The target is a phosphopantetheine-binding protein from Actinomycetes, or possibly one domain of it. The site is a mostly helical surface where exposed hydrophobic side chains lie among charged and polar ones.

Target sequence: MALEQDDQLRALWREVLGPDADPAAGFINSGGDSFKAVLLATRVFETTGRDLDYLDVLEADGLDALRALVARTAPRG

The binder is a nanobody (VHH) of 113 residues, which starts as: DVQLQASGGGSVQAGGSLRLSCVASQNIFRNAVMGWYRQVPGSQRERVALIDDRRTDYAGSVEGRFTISRDNAKNSIYLQMNNLKPEDSAVYYCRAVLDGSYWGQGTQVTVSS

In silico complex, binder last:
Amino acid sequence: MALEQDDQLRALWREVLGPDADPAAGFINSGGDSFKAVLLATRVFETTGRDLDYLDVLEADGLDALRALVARTAPRG
Amino acid sequence: DVQLQASGGGSVQAGGSLRLSCVASQNIFRNAVMGWYRQVPGSQRERVALIDDRRTDYAGSVEGRFTISRDNAKNSIYLQMNNLKPEDSAVYYCRAVLDGSYWGQGTQVTVSS
């Protein structure tokens, strides 16, 4: 369950930011912007039920930060 | 007036077309990421398409059939829906994301086989 979700989040990170996105680099440093943050938050909601604030996604300092954000967000928000 | 007003829903046979419209207030429209979402009863809303001033994105289930567009002079986005299928039947909502999330009233799309 947790490992499967971690794999999903990695895939979504690459889907939104590109296959070359470094998971250790921050969202903005990977070419993220408001559009991509809204998209990633929406995709995370569709796959996990976790309703992330797009501003928190925008400020994420890497994939591990995204994982932490998902882990602390209740499925309905 | 911080309202999103969606219109253009209706009933159509499979294979048909519909065009949805959503007008937003100027202060919302200019700075927001906008989009269309849909919902069938008992399910969560799902993304259909997103748009900003330069880019679009589509859910895989509608890519190639639906087109999102914007008209800045009318503060509006549109969803052209071609080759409609019964599984496209839903209430469609427009959304604007700026400092928060704003949702329009839904418009029903019904596609009969």

Every structure and binding outcome described here comes from computation, and none is measured. Residues are numbered sequentially along each chain, without an antibody numbering scheme.

In the starting model, the binder's CDR1 and CDR2 gather around target Phe35, Val38 and Leu39, while CDR3 meets target Val38 and Tyr54. Each design makes one replacement in the running best, initially the starting nanobody, and is compared with it.

What does L50F do in CDR2, where binder Leu50 rests against target Phe35, Val38 and Leu39?

Result: The replacement is predicted to impair binding. The model finds no reliable placement for the nanobody. Phenylalanine is still hydrophobic, but its rigid ring may be too bulky for the space leucine fills.

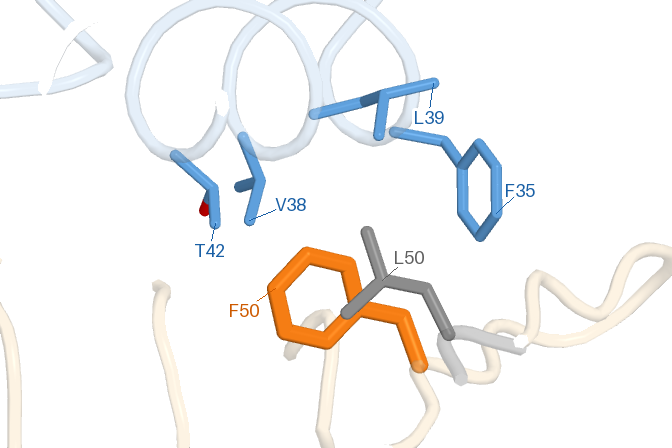
L50F is shown with the old side chain in gray, the new one in orange, and target Phe35, Val38, Leu39 and Thr42 in blue. In every panel, a dashed line is a polar contact in that particular model; a bond that most other predictions lack is treated as absent in the text.

Binder Asp52, also in CDR2, lies against target Phe35. How does D52H fare?

Result: Binding is predicted to be impaired, and the bound arrangement becomes uncertain. A histidine ring may fit poorly where a short, negatively charged side chain sat.

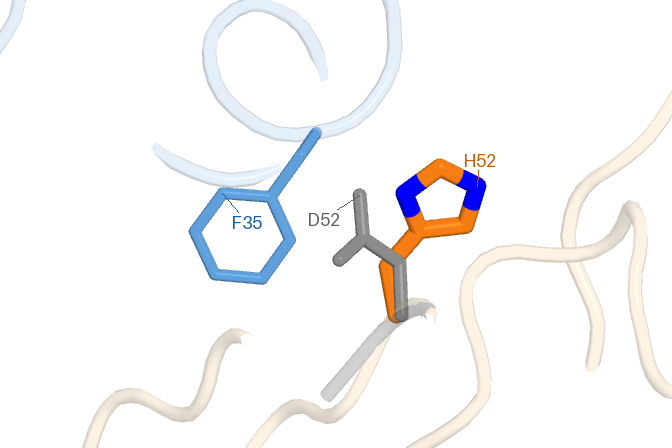
D52H is shown beside target Phe35.

What follows from R55V, given that binder Arg55 in CDR2 forms a salt bridge with target Asp33 and leans on Phe35?

Result: This replacement is predicted to impair binding greatly. No dependable complex emerges, but valine has neither arginine's charge nor its reach, so it probably gives up both interactions.

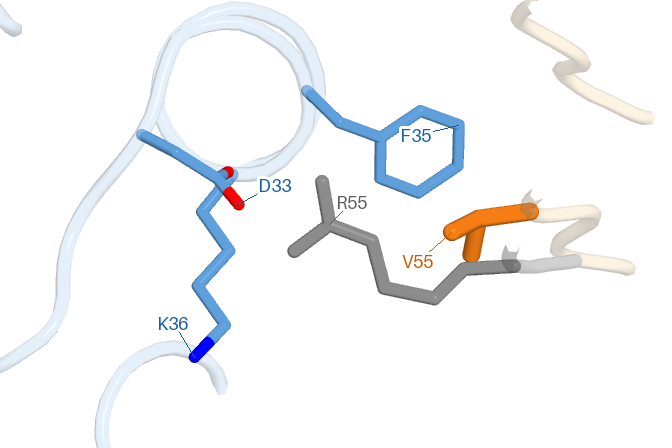
R55V appears with target Asp33, Phe35 and Lys36.

In CDR1, binder Val33 nestles against target Ser34, Phe35 and Val38. What is the effect of V33H?

Result: A large impairment of binding is predicted, with no trustworthy pose to inspect. The larger, more polar histidine likely crowds a spot suited to a compact hydrophobic group.

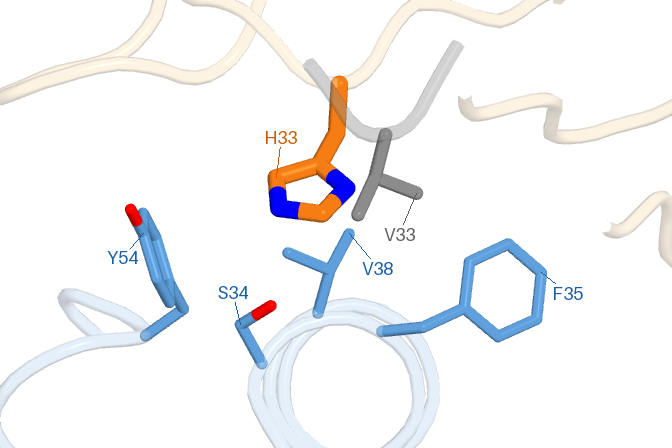
V33H is drawn with target Ser34, Phe35, Val38 and Tyr54.

How about I51L, at a CDR2 position where binder Ile51 only grazes target Phe35?

Result: Predicted binding is about the same, and the starting nanobody remains the running best. Leucine also just brushes Phe35, so exchanging these similar side chains probably alters little at the interface.

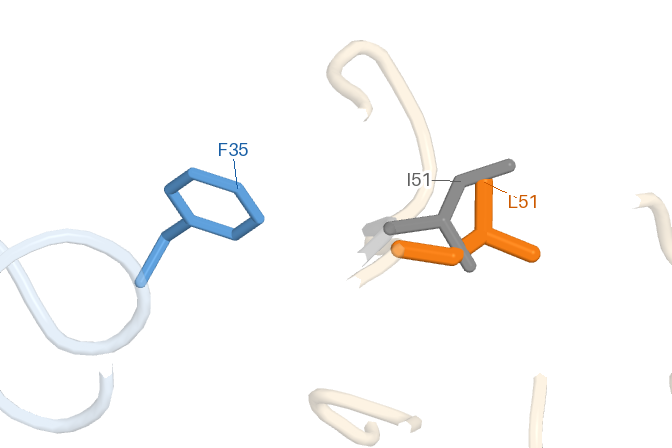
I51L is shown near target Phe35.

What happens when D52G removes the side chain that binder Asp52 sets against target Phe35?

Result: The removal is predicted to impair binding, and the nanobody's position is left in doubt. Glycine may sacrifice the contact and loosen CDR2. Since histidine also fares poorly, excess bulk alone seems not to explain this position's sensitivity.

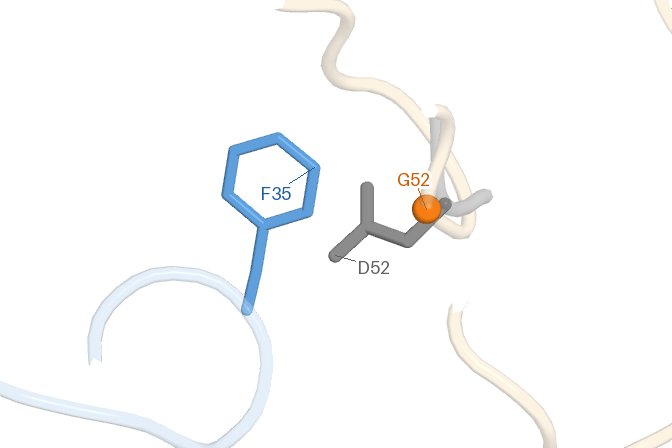
D52G appears next to target Phe35.

R55I puts isoleucine where binder Arg55 pairs with target Asp33 and touches Phe35. How does this design compare?

Result: Binding is predicted to be severely impaired, and the model settles on no convincing pose. Isoleucine is larger than valine but equally uncharged, which suggests that a branched hydrophobic group cannot stand in for a long, positive one.

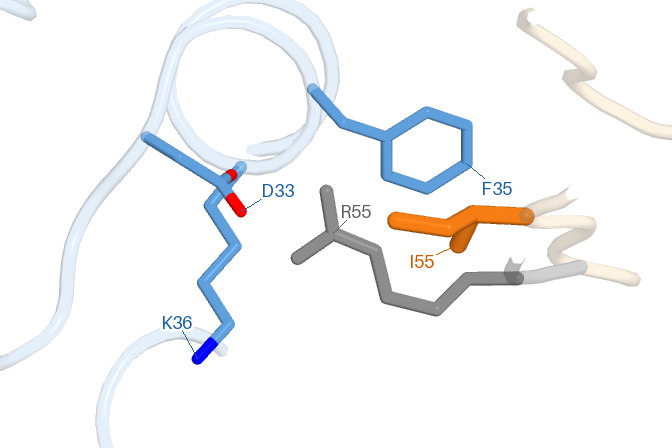
R55I is drawn with target Asp33, Phe35 and Lys36.

In CDR3, binder Val97 sits against target Val38 and Tyr54. What does V97I bring?

Result: The prediction is impaired binding. The complex is too uncertain to reveal new contacts, but even one extra carbon may exceed the room available.

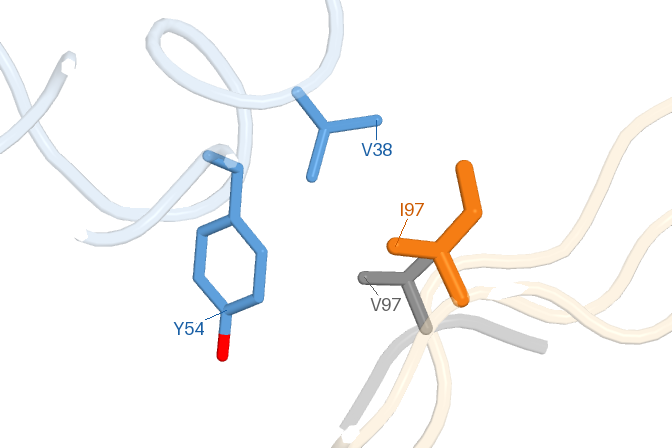
V97I is shown with target Val38 and Tyr54.

What about L98S, where binder Leu98 in CDR3 has a backbone hydrogen bond with target Tyr54?

Result: The replacement is predicted to improve binding, and this design becomes the running best. Ser98 keeps the same hydrogen bond, so the contacts do not explain the gain. A small polar residue may suit a loop position where leucine had little target surface to cover.

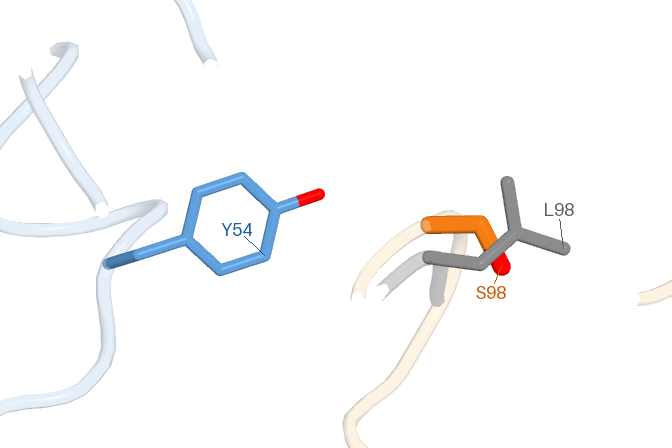
L98S appears beside target Tyr54.

With Ser98 carried forward, how does L50N affect the spot where binder Leu50 meets target Phe35, Val38 and Leu39?

Result: Asparagine is predicted to impair binding, and no reliable pose is found. It is close to leucine in size, but its polar amide likely suits this hydrophobic patch poorly. Together with L50F, this suggests that both shape and hydrophobicity matter.

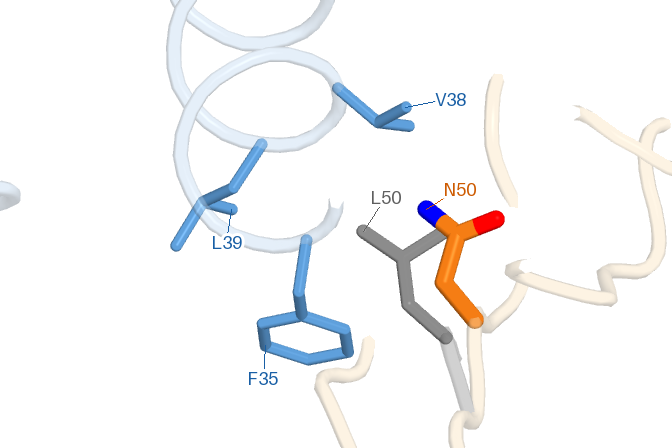
L50N is drawn with target Phe35, Val38 and Leu39.

What does V97L do to the fit of binder Val97 against target Val38 and Tyr54?

Result: It is predicted to impair binding sharply, leaving the docking unresolved. As with isoleucine, added size is a plausible cause, and leucine's branch lies farther from the backbone, where it may be harder to accommodate.

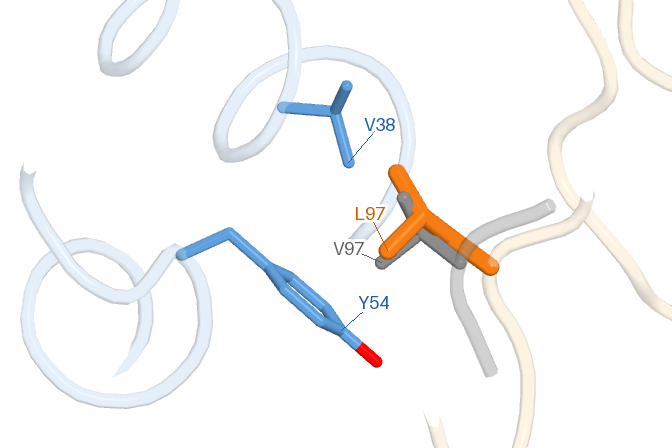
V97L appears with target Val38 and Tyr54.

D52W places tryptophan where binder Asp52 contacts target Phe35. What comes of it?

Result: Predicted binding is greatly impaired, and the model offers no credible complex. Aromatic rings can stack, but there may be no room for one here. All three replacements at this position are consistent with a preference for aspartate's size and polarity.

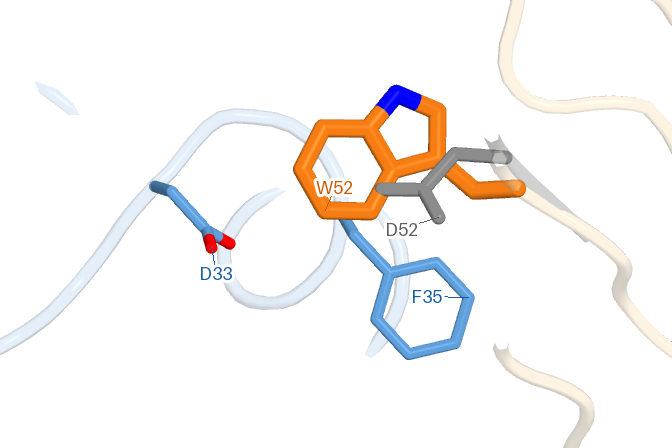
D52W is shown with target Asp33 and Phe35.

Binder Asp99 in CDR3 makes only glancing contact with target Tyr54. How does D99G fare?

Result: Binding is predicted to improve, so D99G joins L98S in the running best. Gly99 now has a backbone hydrogen bond with Tyr54, while the one from binder Ser98 is lost. Glycine's flexibility may let the loop make this bond with less strain, and removing a negative charge could also contribute.

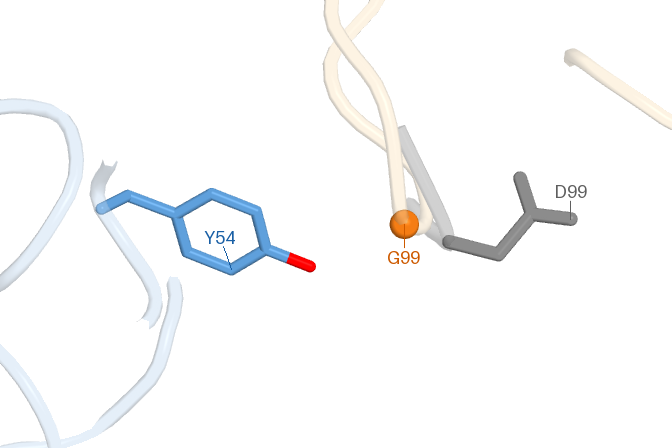
D99G is drawn beside target Tyr54.

What happens when V97D puts a charge where binder Val97 touches target Val38 and Tyr54?

Result: The replacement is predicted to improve binding and is added to the running best. Asp97 lies against the same two residues, so the contacts alone give no reason. Unlike isoleucine and leucine, aspartate is no bulkier than valine, and its charged end may remain within reach of water. It is tried only alongside Ser98 and Gly99, so the gain may depend on them.

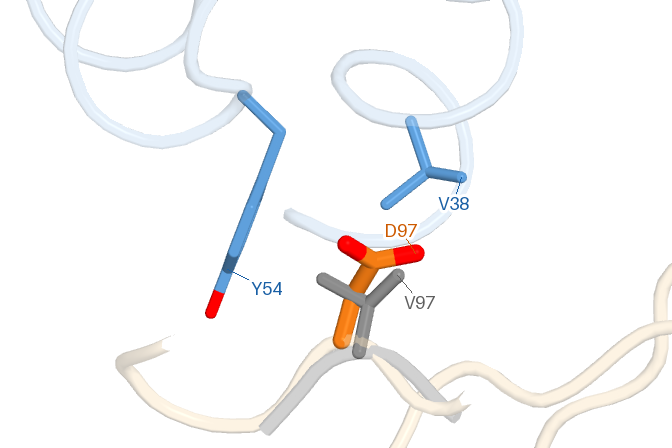
V97D is shown with target Val38 and Tyr54.

In CDR2, binder Asp57 rests on target Phe35 and Leu39. What is the effect of D57Y?

Result: Tyrosine is predicted to impair binding heavily. The nanobody takes a different pose, with Tyr57 against target Val38 and Tyr54. The large ring probably cannot fit the original arrangement, and its new contacts apparently do not make up for the shift.

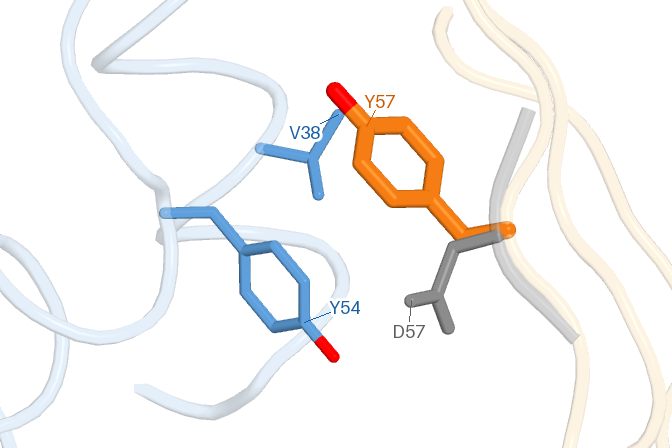
D57Y is shown with target Val38 and Tyr54, with the old binder laid onto the new pose.

How does G100R fare in CDR3, where binder Gly100 scarcely reaches target Tyr54?

Result: An improvement in binding is predicted, and the design becomes the running best. Arg100 makes no consistent contact with the target, so no direct interaction explains the gain. It might alter the loop's shape or offset the charge of binder Asp97.

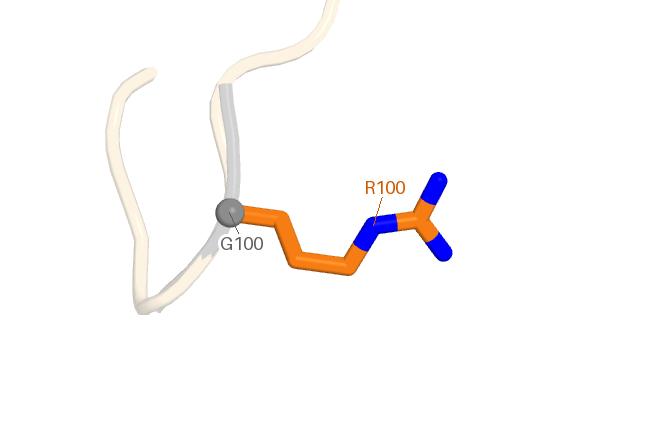
G100R is shown with no target residue close enough to be drawn.

The best design overall carries V97D, L98S, D99G and G100R, all in CDR3. Together they are predicted to improve binding greatly over the start, and the interface is modelled with confidence.

Final sequence: DVQLQASGGGSVQAGGSLRLSCVASQNIFRNAVMGWYRQVPGSQRERVALIDDRRTDYAGSVEGRFTISRDNAKNSIYLQMNNLKPEDSAVYYCRADSGRSYWGQGTQVTVSS

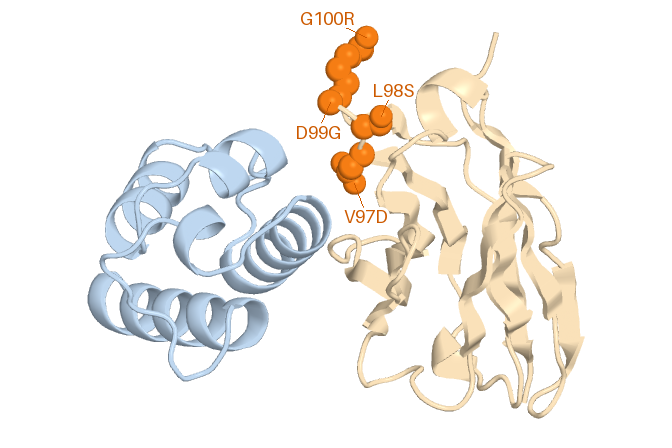
The whole final complex is shown with the target in pale blue, the binder in pale orange, and the side chains that differ from the start as orange spheres.

What, then, does this target want from a binder?

The predictions favor a close fit around target Phe35, Val38 and Leu39. On the binder, that means compact Val33, aliphatic Leu50, short Asp52 and Asp57, and a long, positive Arg55 that reaches target Asp33. They disfavor rings at binder positions 33, 50, 52 and 57, asparagine at 50, glycine at 52, and branched hydrophobic residues at 55.

Near target Tyr54, the predictions favor small binder residues: aspartate at 97, serine at 98, and glycine at 99, which makes the backbone hydrogen bond. Larger aliphatic side chains at 97 are best avoided, while arginine at 100 seems to help indirectly.

The framework also takes part in the modelled interface. Binder Gln44 lies against target Phe45, and binder Arg47 touches target Leu39 and Thr42 and has a backbone hydrogen bond with Glu46, though its starting salt bridge to Glu46 is absent from the final model. Binder Arg45 and Arg47 sit near the like charges of target Arg76 and Arg43, respectively. No design varies these framework positions, so their preferences remain unknown.